# Designing a minibinder against a methyltransferase DNA-binding domain

A surface that mixes aromatic rings with long, positively charged side chains poses two chemical problems: the rings offer nonpolar area to bury, while the charges are costly to remove from water without a partner. Such was the site on this target, a methylated-DNA-[protein]-cysteine S-methyltransferase DNA binding domain-containing protein from unclassified Caldisericota. All structures and binding outcomes here were computed, and none was tested by experiment.

Target sequence: MLYCVNYFGLELSVYVKDDMILKTSFSQNCKGIKNSGFQKDFEKFVLGDRKALNFTLGNIDDRLRKVYLKAIEIPYGFVSSYGDISLSIFGNKKYSRFVGYAMSVNHLPIIVPCHRVVNCNGSIGGFSSPIEIKLKLLGIEKVKVVNGKIGKAFFAHI

Starting binder, 64 residues: MDYAKIYRKAIKKAMKNSDEARIEFALAYFRLMEENPEKETDEDFYELAGQAAREVLKKHGLLN

A model of the two together, with the target as the first chain:
């Protein structure tokens, strides 16, 4: 079942099966169901209430799963770097570009917070999705971007 | 010339909205990095990304 939800003025397509979110995507013209009950369940889900609605990463490669699970640990209002995620998962920063590629194919934006993954120098980073969406999500979370850079105080230890 | 950037752009252009090819690229890149532990420079990483991109394009009949 495909639903359309509002996320802070952004339209989000949410694909659900058996009360499990399988996929999300940002869409200008969502063709799904607009339902106020689902909207409320989704809002509760985002706030951590998983009673009515939950998610699954699905059947994906274990290397991608590890990256997405690590990204999920980044708290709201904070960021981490591609290199630090590589270091945490694979024991070195060598795979930082792989982490970037994994973020570019993230099938669960918002739930897997790819917008919270940036370059270690604080610059927003390269990304296949519109940079405007990433900047908007960071703004919603009150992560300050000054001259294209995020200050060290916003970096989470994960 | 940055072949890795050219090939990544070619994947995005030829496989627009195709998550399968982009996932295959990421995984091919990871495998090539594992197989070439002596490769340590940014230039090396870009070349391996170019190899990954060519492999995926060839698999999908989009490269020679």
């Amino acid at each position: 079942m495909l639903y359309c939800v509002n996320y802070f003025g952004l339209e989000l397509s949410v694909y659900v099966k058996d009360d499990m979110i399988l996929k999300t995507s940002f869409s200008q013209n969502c063709k799904g169901i607009k339902n106020s009950g689902f909207q409320k369940d989704f809002e509760k889900f985002v706030l951590g209430d998983r009673k009515a609605l939950n998610f699954t990463l699905g059947n994906i490669d274990d290397r991608l799963r590890k990256v997405y699970l690590k990204a999920i640990e980044i708290p709201y209002g904070f960021v981490s770097s591609y290199g630090d995620i590589s270091l945490s998962i694979f024991g070195n920063k060598k795979y930082s570009r792989f982490v970037g590629y994994a973020m570019s194919v993230n099938h669960l934006p918002i739930i897997v917070p790819c917008h919270r993954v940036v370059n270690c120098n604080g610059s927003i980073g390269g990304f296949s999705s519109p940079i405007e969406i990433k900047l908007k999500l960071l703004g919603i979370e009150k992560v300050k971007v000054v001259n294209g850079k995020i200050g060290k105080a916003f970096f989470a230890h994960i | 010339m940055d072949y890795a950037k050219i090939y990544r752009k070619a994947i995005k252009k030829a496989m627009k909205n195709s998550d399968e090819a982009r996932i295959e690229f990421a995984l091919a890149y990871f495998r090539l990095m594992e197989e070439n532990p002596e490769k340590e420079t940014d230039e090396d990483f870009y070349e391996l990304a170019g190899q990954a991109a060519r492999e995926v394009l060839k698999k999908h009949g989009l490269l020679n």

The target presented R63, L64, F90, R97, F98, Y101, S104 and V105 on helices, and D61, K94 and Y95 on loops. The binder met them mainly with its second helix, supported by the following loop and third helix. Each round mutated the reference, meaning the best design so far, initially the starting binder. All mutations were in the binder, and every residue named from 61 upward belongs to the target.

Round 1. For R22Q/F25Y/E34D/P37G, predicted affinity was much lower than for the reference. In helix 2, R22 had hydrogen-bonded to the target's S104 backbone, F25 had touched Y101, and E34 had touched Y95. The variant could not be placed reliably, so its contacts were unknown. Glycine may have loosened the loop where P37 made a backbone hydrogen bond to K94.

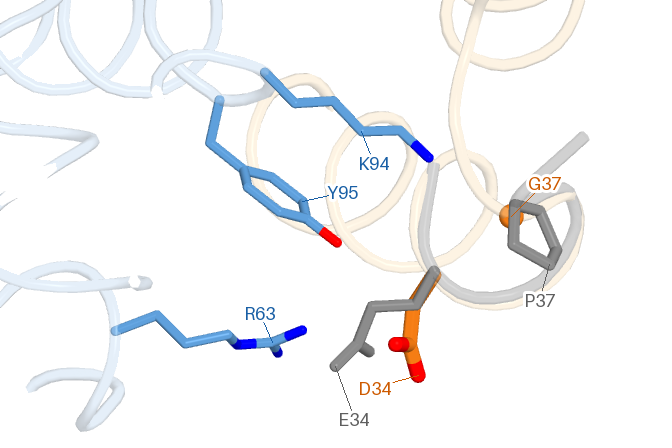
E34D and P37G overlaid on the reference pose near target R63, K94 and Y95, with old side chains gray, new ones orange and target residues blue. Only one of the repeated predictions is pictured each time, with dashes for its possible hydrogen bonds; the text follows the consensus of the predictions, so the two can differ.

Round 2. The model suggested that Y29F/F30M/R31H left affinity far lower than before. In helix 2, F29 kept the target's R97 and Y101 but lost F98. M30 retained all of F30's neighbours (R63, F90, Y95 and F98), H31 remained marginal, and E34 gained a salt bridge to R63. The contacts hardly explained so large a drop, though flexible methionine may have fitted less snugly than a ring.

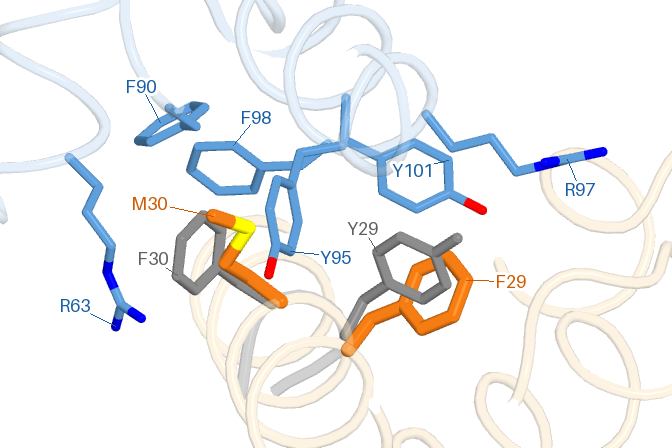
F30M and Y29F with target R63, F90, Y95, R97, F98 and Y101.

Round 3. Relative to the reference, M1Q/L27K/F30S/M33R made the predicted interaction much weaker. No dependable pose emerged. M1 had lain off the interface, but L27, F30 and M33 had formed a nonpolar strip against target residues including Y95 and F98. Serine probably left a gap, while lysine and arginine added positive charge facing an already basic surface.

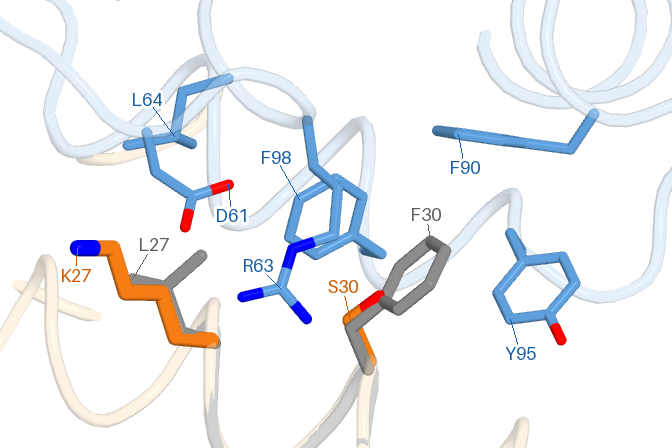
F30S and L27K overlaid on the reference pose near target D61, R63, F90, Y95 and F98.

Round 4. R22Y/F30Y/Y46I was expected to bind far worse than the reference. Y22 lay against the target's Y101 and V105 but gave up the hydrogen bond to S104, and I46 lost tyrosine's glancing contact with R97. Y30 kept phenylalanine's partners, although its hydroxyl may have been awkward to bury among them.

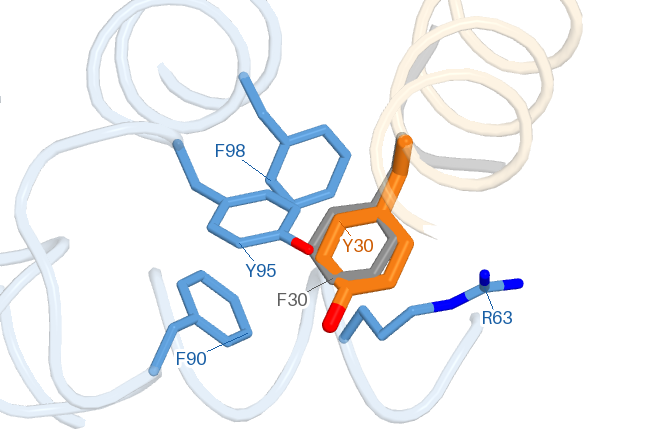
F30Y with target R63, F90, Y95 and F98.

Round 5. Once K12R/A26E/K39F/A49G was introduced, the design became a much weaker binder in the model. Its placement was uncertain. K12 had been away from the interface, and K39 and A49 only at its edge, whereas A26 had sat against the target's F98. Glutamate there plausibly forced bulk and charge into a tight spot, and glycine may have destabilized helix 3.

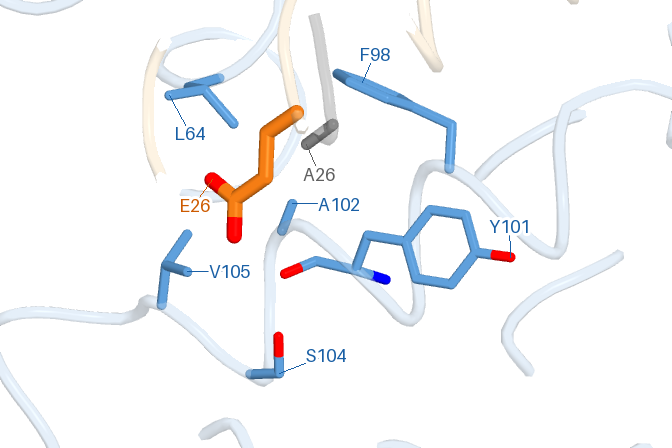
A26E overlaid on the reference pose near target L64, F98, Y101 and V105.

Round 6. For D19Q/M33L/P37N, predicted affinity was higher, and this variant became the reference. D19 had lacked a steady partner, but the longer, neutral Q19 rested on the target's V105 and hydrogen-bonded to its backbone. L33 kept methionine's contact with Y95 and made a backbone hydrogen bond to K94, to which the loop's N37 also hydrogen-bonded. A26 gained Y101, while Y29 lost F98 and F45 lost K94. Anchoring both ends of helix 2 may have helped, though no mutation could be credited alone.

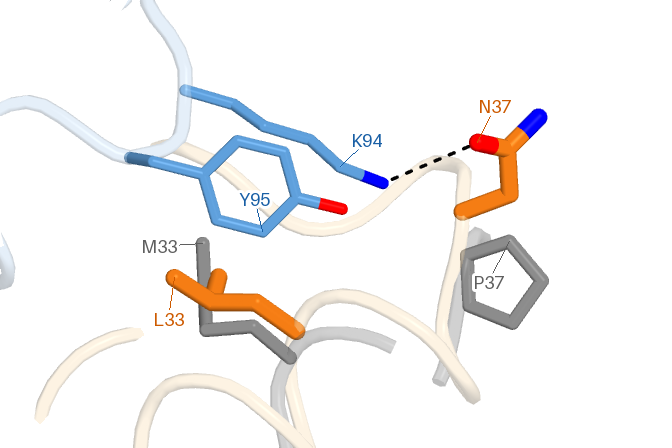
M33L and P37N with target K94 and Y95.

Round 7. The model suggested that Q19D/F30R/D42I/F45Y left affinity far below that of the new reference. It found no trustworthy pose. The mutations removed the glutamine that had reached the target's V105 and the aspartate paired with R97, and added a hydroxyl to the ring beside R97. Arginine at 30 would also have put a positive charge near R63, a likely source of repulsion.

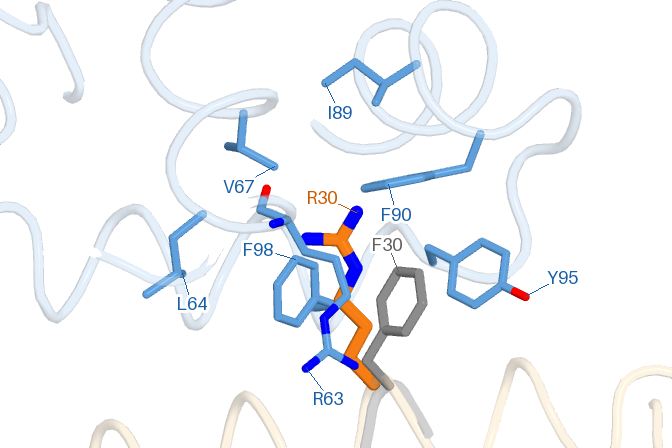
F30R overlaid on the reference pose near target R63, F90, Y95 and F98.

Round 8. Relative to the reference, A21K/D42E/Y46D/A49E made the predicted interaction stronger, and all four mutations were carried forward. E42 preserved the salt bridge to the target's R97, and D46 and E49, at previously idle positions, each added another. E49 also packed against R97 and Y101 and hydrogen-bonded to the latter. K21 made no lasting contact. L33 and F45 regained packing with K94, while N37 held it only by a backbone hydrogen bond. Carboxylates on successive turns of helix 3, converging on one arginine, were the likeliest explanation.

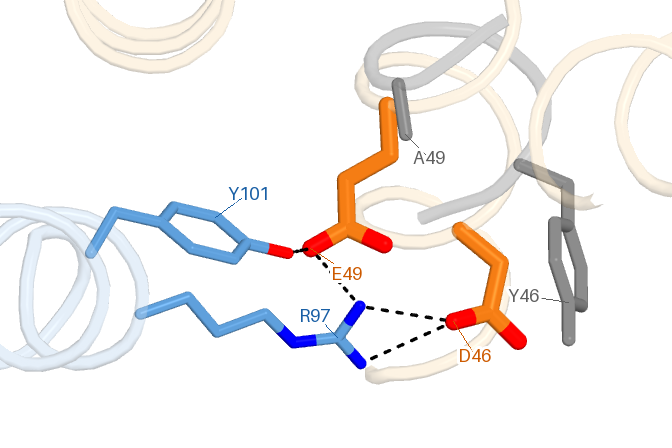
A49E and Y46D with target R97 and Y101.

Round 9. F30M/L33M/E34L/E49P was expected to bind far worse than the updated reference. Its pose was unreliable. The first three mutations altered side chains that had surrounded the target's Y95. Proline removed the carboxylate serving R97 and Y101 and, lacking a backbone NH, may also have distorted helix 3.

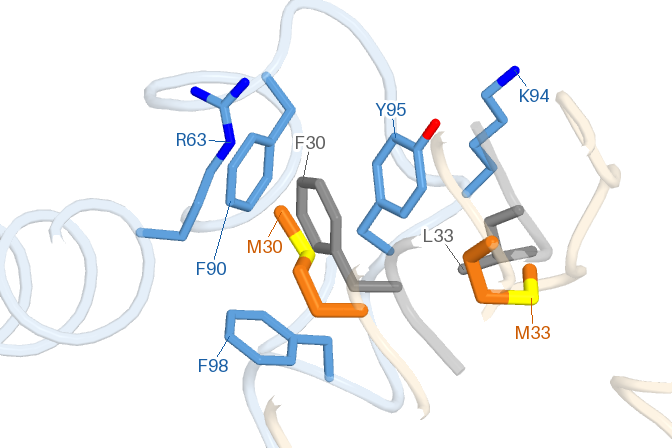
F30M and L33M with target R63, F90, K94, Y95 and F98.

Round 10. With Y29W/L33Q/D46Y, the design became a much weaker binder by prediction. W29 lost the target's F98, Q33 traded packing on K94 for a backbone hydrogen bond, and Y46 gave up the salt bridge to R97. E49 also lost its R97 packing and Y101 hydrogen bond, and E34 left Y95. The bulkier tryptophan may have disturbed its neighbours.

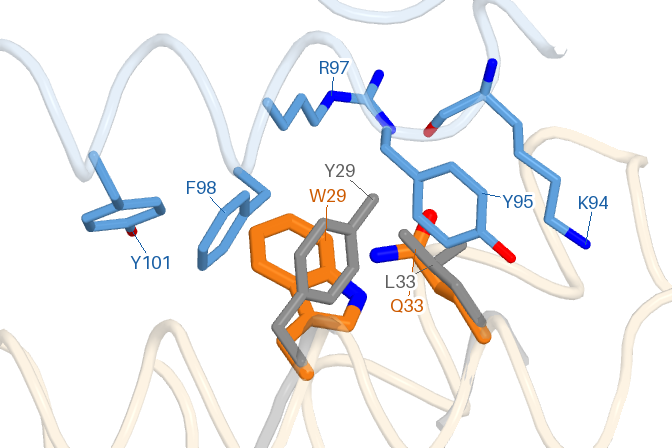
Y29W and L33Q with target K94, Y95, R97, F98 and Y101.

Round 11. For F30Y/D46Y/E49Q, computed affinity was much lower. No convincing complex was obtained. Two of the three carboxylates around the target's R97 were gone, and glutamine, though shaped like glutamate, cannot form a salt bridge. The added hydroxyl at 30 may have contributed too.

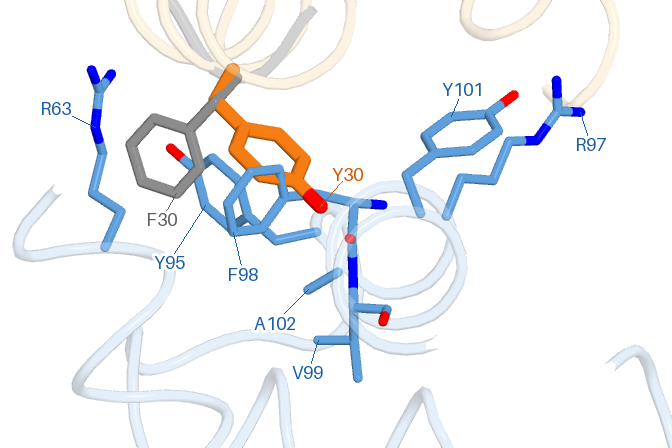
F30Y overlaid on the reference pose near target R63, Y95, R97, F98 and Y101.

Round 12. The model suggested that R31Y/L33E/D46E left affinity far lower than before. The binding arrangement was unresolved. R31 had only grazed the target's R63, and D46E kept the charge facing R97 while lengthening the side chain. Suspicion therefore fell on L33E, which put a carboxylate where leucine had covered K94 and Y95.

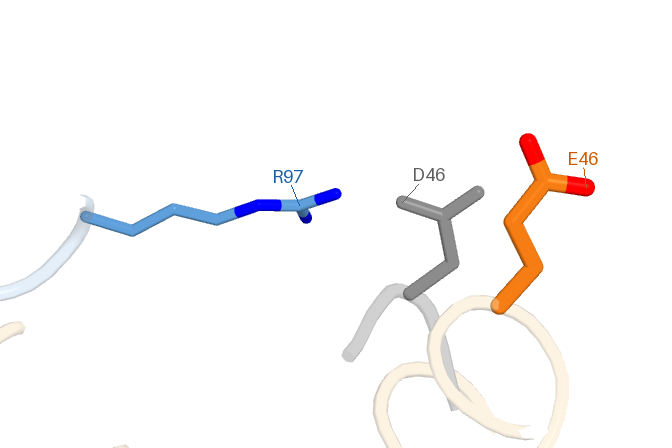
D46E overlaid on the reference pose near target R97.

Round 13. Relative to the reference, L27K/L33R/N37K/E42I made the modelled interaction much weaker. The variant had no credible pose. Both leucines had packed against the target, N37 had hydrogen-bonded to K94 through the backbone, and E42 had paired with R97. Adding three positive charges and removing a negative one probably clashed with this basic site.

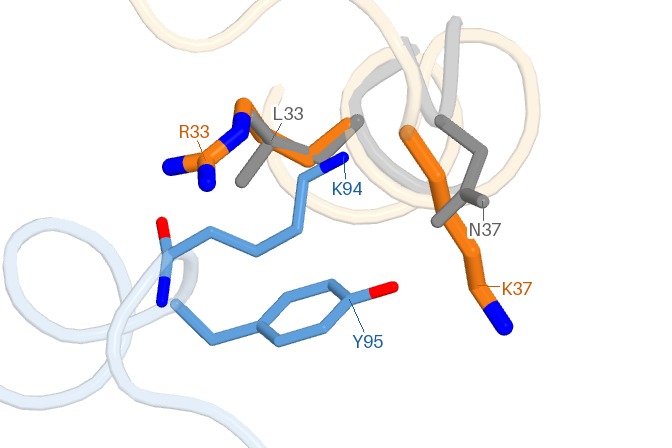
L33R and N37K overlaid on the reference pose near target K94 and Y95.

Round 14. I23M/F25L/F30Y/N37A was predicted to bind far worse than the reference. The mutated positions kept their partners, M23 also reached the target's L64, and E34 gained a hydrogen bond to Y95. However, Q19 lost its hydrogen bond to V105, L27 lost F98, and Y29 lost Y101. These indirect losses suggested that helix 2 was less well seated.

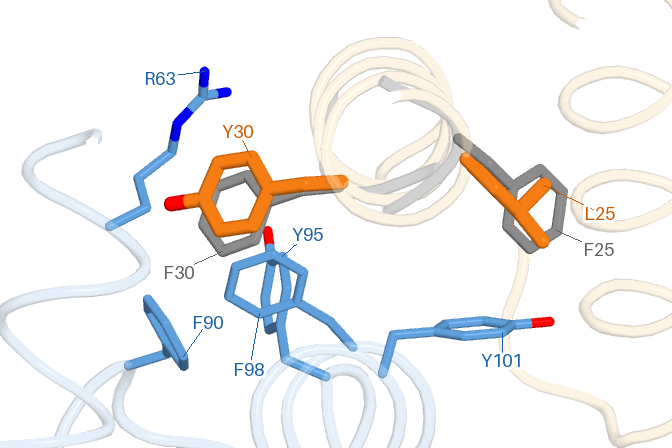
F30Y and F25L with target R63, F90, Y95, F98 and Y101.

Round 15. Once I23L/L33H/F45Q was introduced, the design was expected to be a much weaker binder. L23 only brushed the target's V105, Q45 kept R97 but lost K94, and both A26 and L27 came off F98. H33 retained leucine's partners and hydrogen-bonded to the K94 backbone, and E40 formed a salt bridge with K94. The polar gains apparently could not repay the lost nonpolar packing.

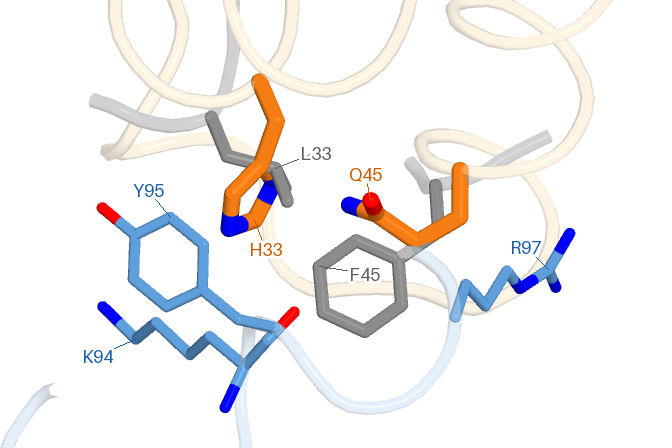
L33H and F45Q with target K94, Y95 and R97.

Round 16. For Q19H/E34F/E49K, predicted affinity was far below the reference. Its position on the target remained doubtful. Rings replaced the side chains that had met the target's V105 and Y95, and lysine reversed a charge paired with R97. That reversal offered the simplest explanation.

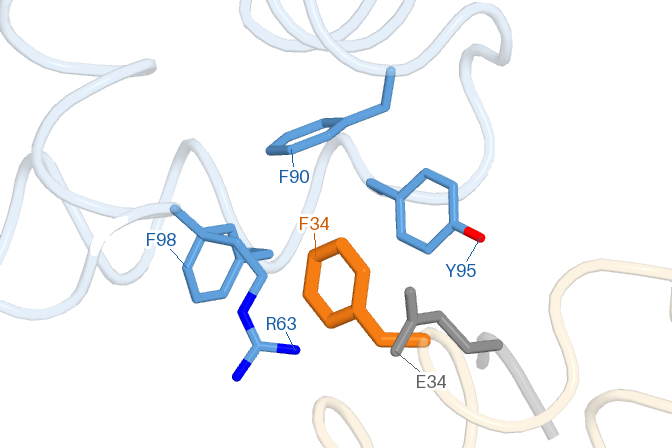
E34F with target R63, F90, Y95 and F98.

Round 17. The model suggested that F25Y/F30W/K39R/E42R left affinity lower than before, though by less than in the other losing rounds. Y25 and W30 kept the old rings' partners, and E34 gained a hydrogen bond to the target's Y95. R42 lost the salt bridge to R97, while R39 and L33 lost touch with K94. Retaining the aromatic contacts, D46 and E49 may have limited the damage.

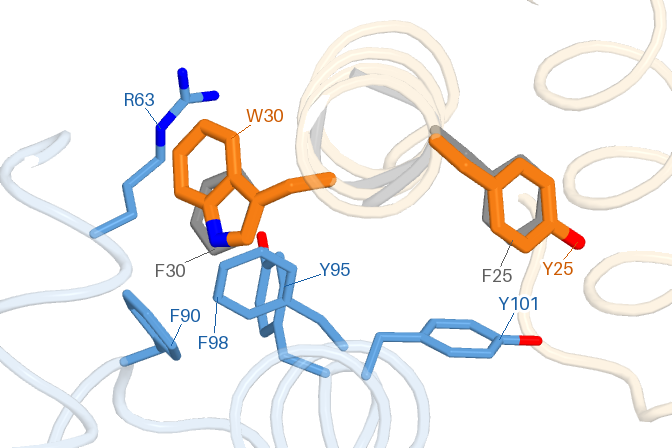
F30W and F25Y with target R63, F90, Y95, F98 and Y101.

Round 18. Relative to the reference, Q19T/R22K/L27F/L33R made the predicted interaction much weaker. The binder adopted a different pose. T19 and K22 no longer held the target's V105, F27 took up the four partners that F30 had in the reference, and R33 lay near the like-charged R97. Losing the V105 contacts while enlarging residue 27 may have let helix 2 slip.

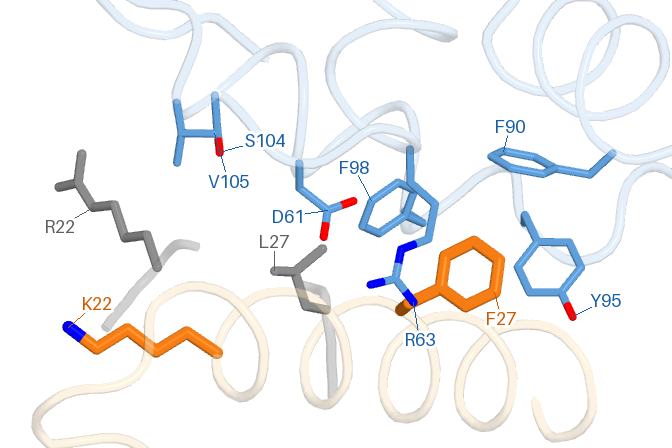
L27F and R22K with target D61, R63, F90, Y95, F98, S104 and V105.

The best design was that of round 8, carrying D19Q/A21K/M33L/P37N/D42E/Y46D/A49E. It had a confidently modelled interface and was predicted to bind far better than the starting binder.

Final sequence: MDYAKIYRKAIKKAMKNSQEKRIEFALAYFRLLEENNEKETEEDFDELEGQAAREVLKKHGLLN

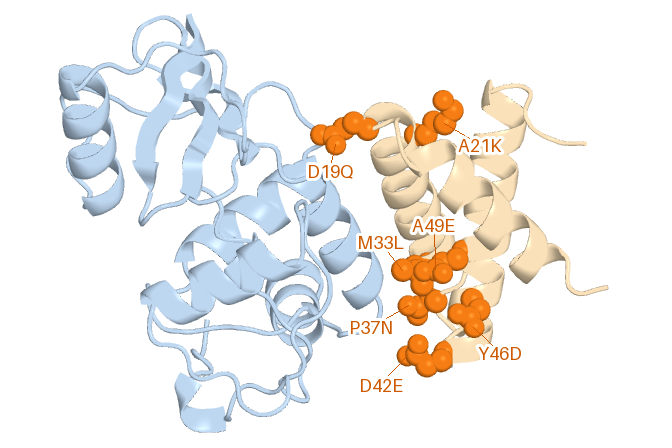
The final complex, with the target pale blue, the binder pale orange and side chains that differ from the start as orange spheres.

Because mutations always came in groups, preferences at single positions remained inferences. The predictions favored a largely nonpolar face on helix 2: phenylalanine at 30 among the target's R63, F90, Y95 and F98, aromatic rings at 25 and 29 against Y101, a small alanine at 26, and branched aliphatic side chains at 23, 27 and 33. At its ends they favored glutamine at 19 and arginine at 22 against V105, and a loop backbone at 37 able to hydrogen-bond to K94. On helix 3 they favored carboxylates at 42, 46 and 49 around R97, with F45 packed alongside.

They disfavored variants that replaced F30, even where its contacts survived, or that put polar or charged side chains at 26, 27 or 33. Removing the acids around R97, or adding positive charge near it, likewise accompanied weaker predicted binding.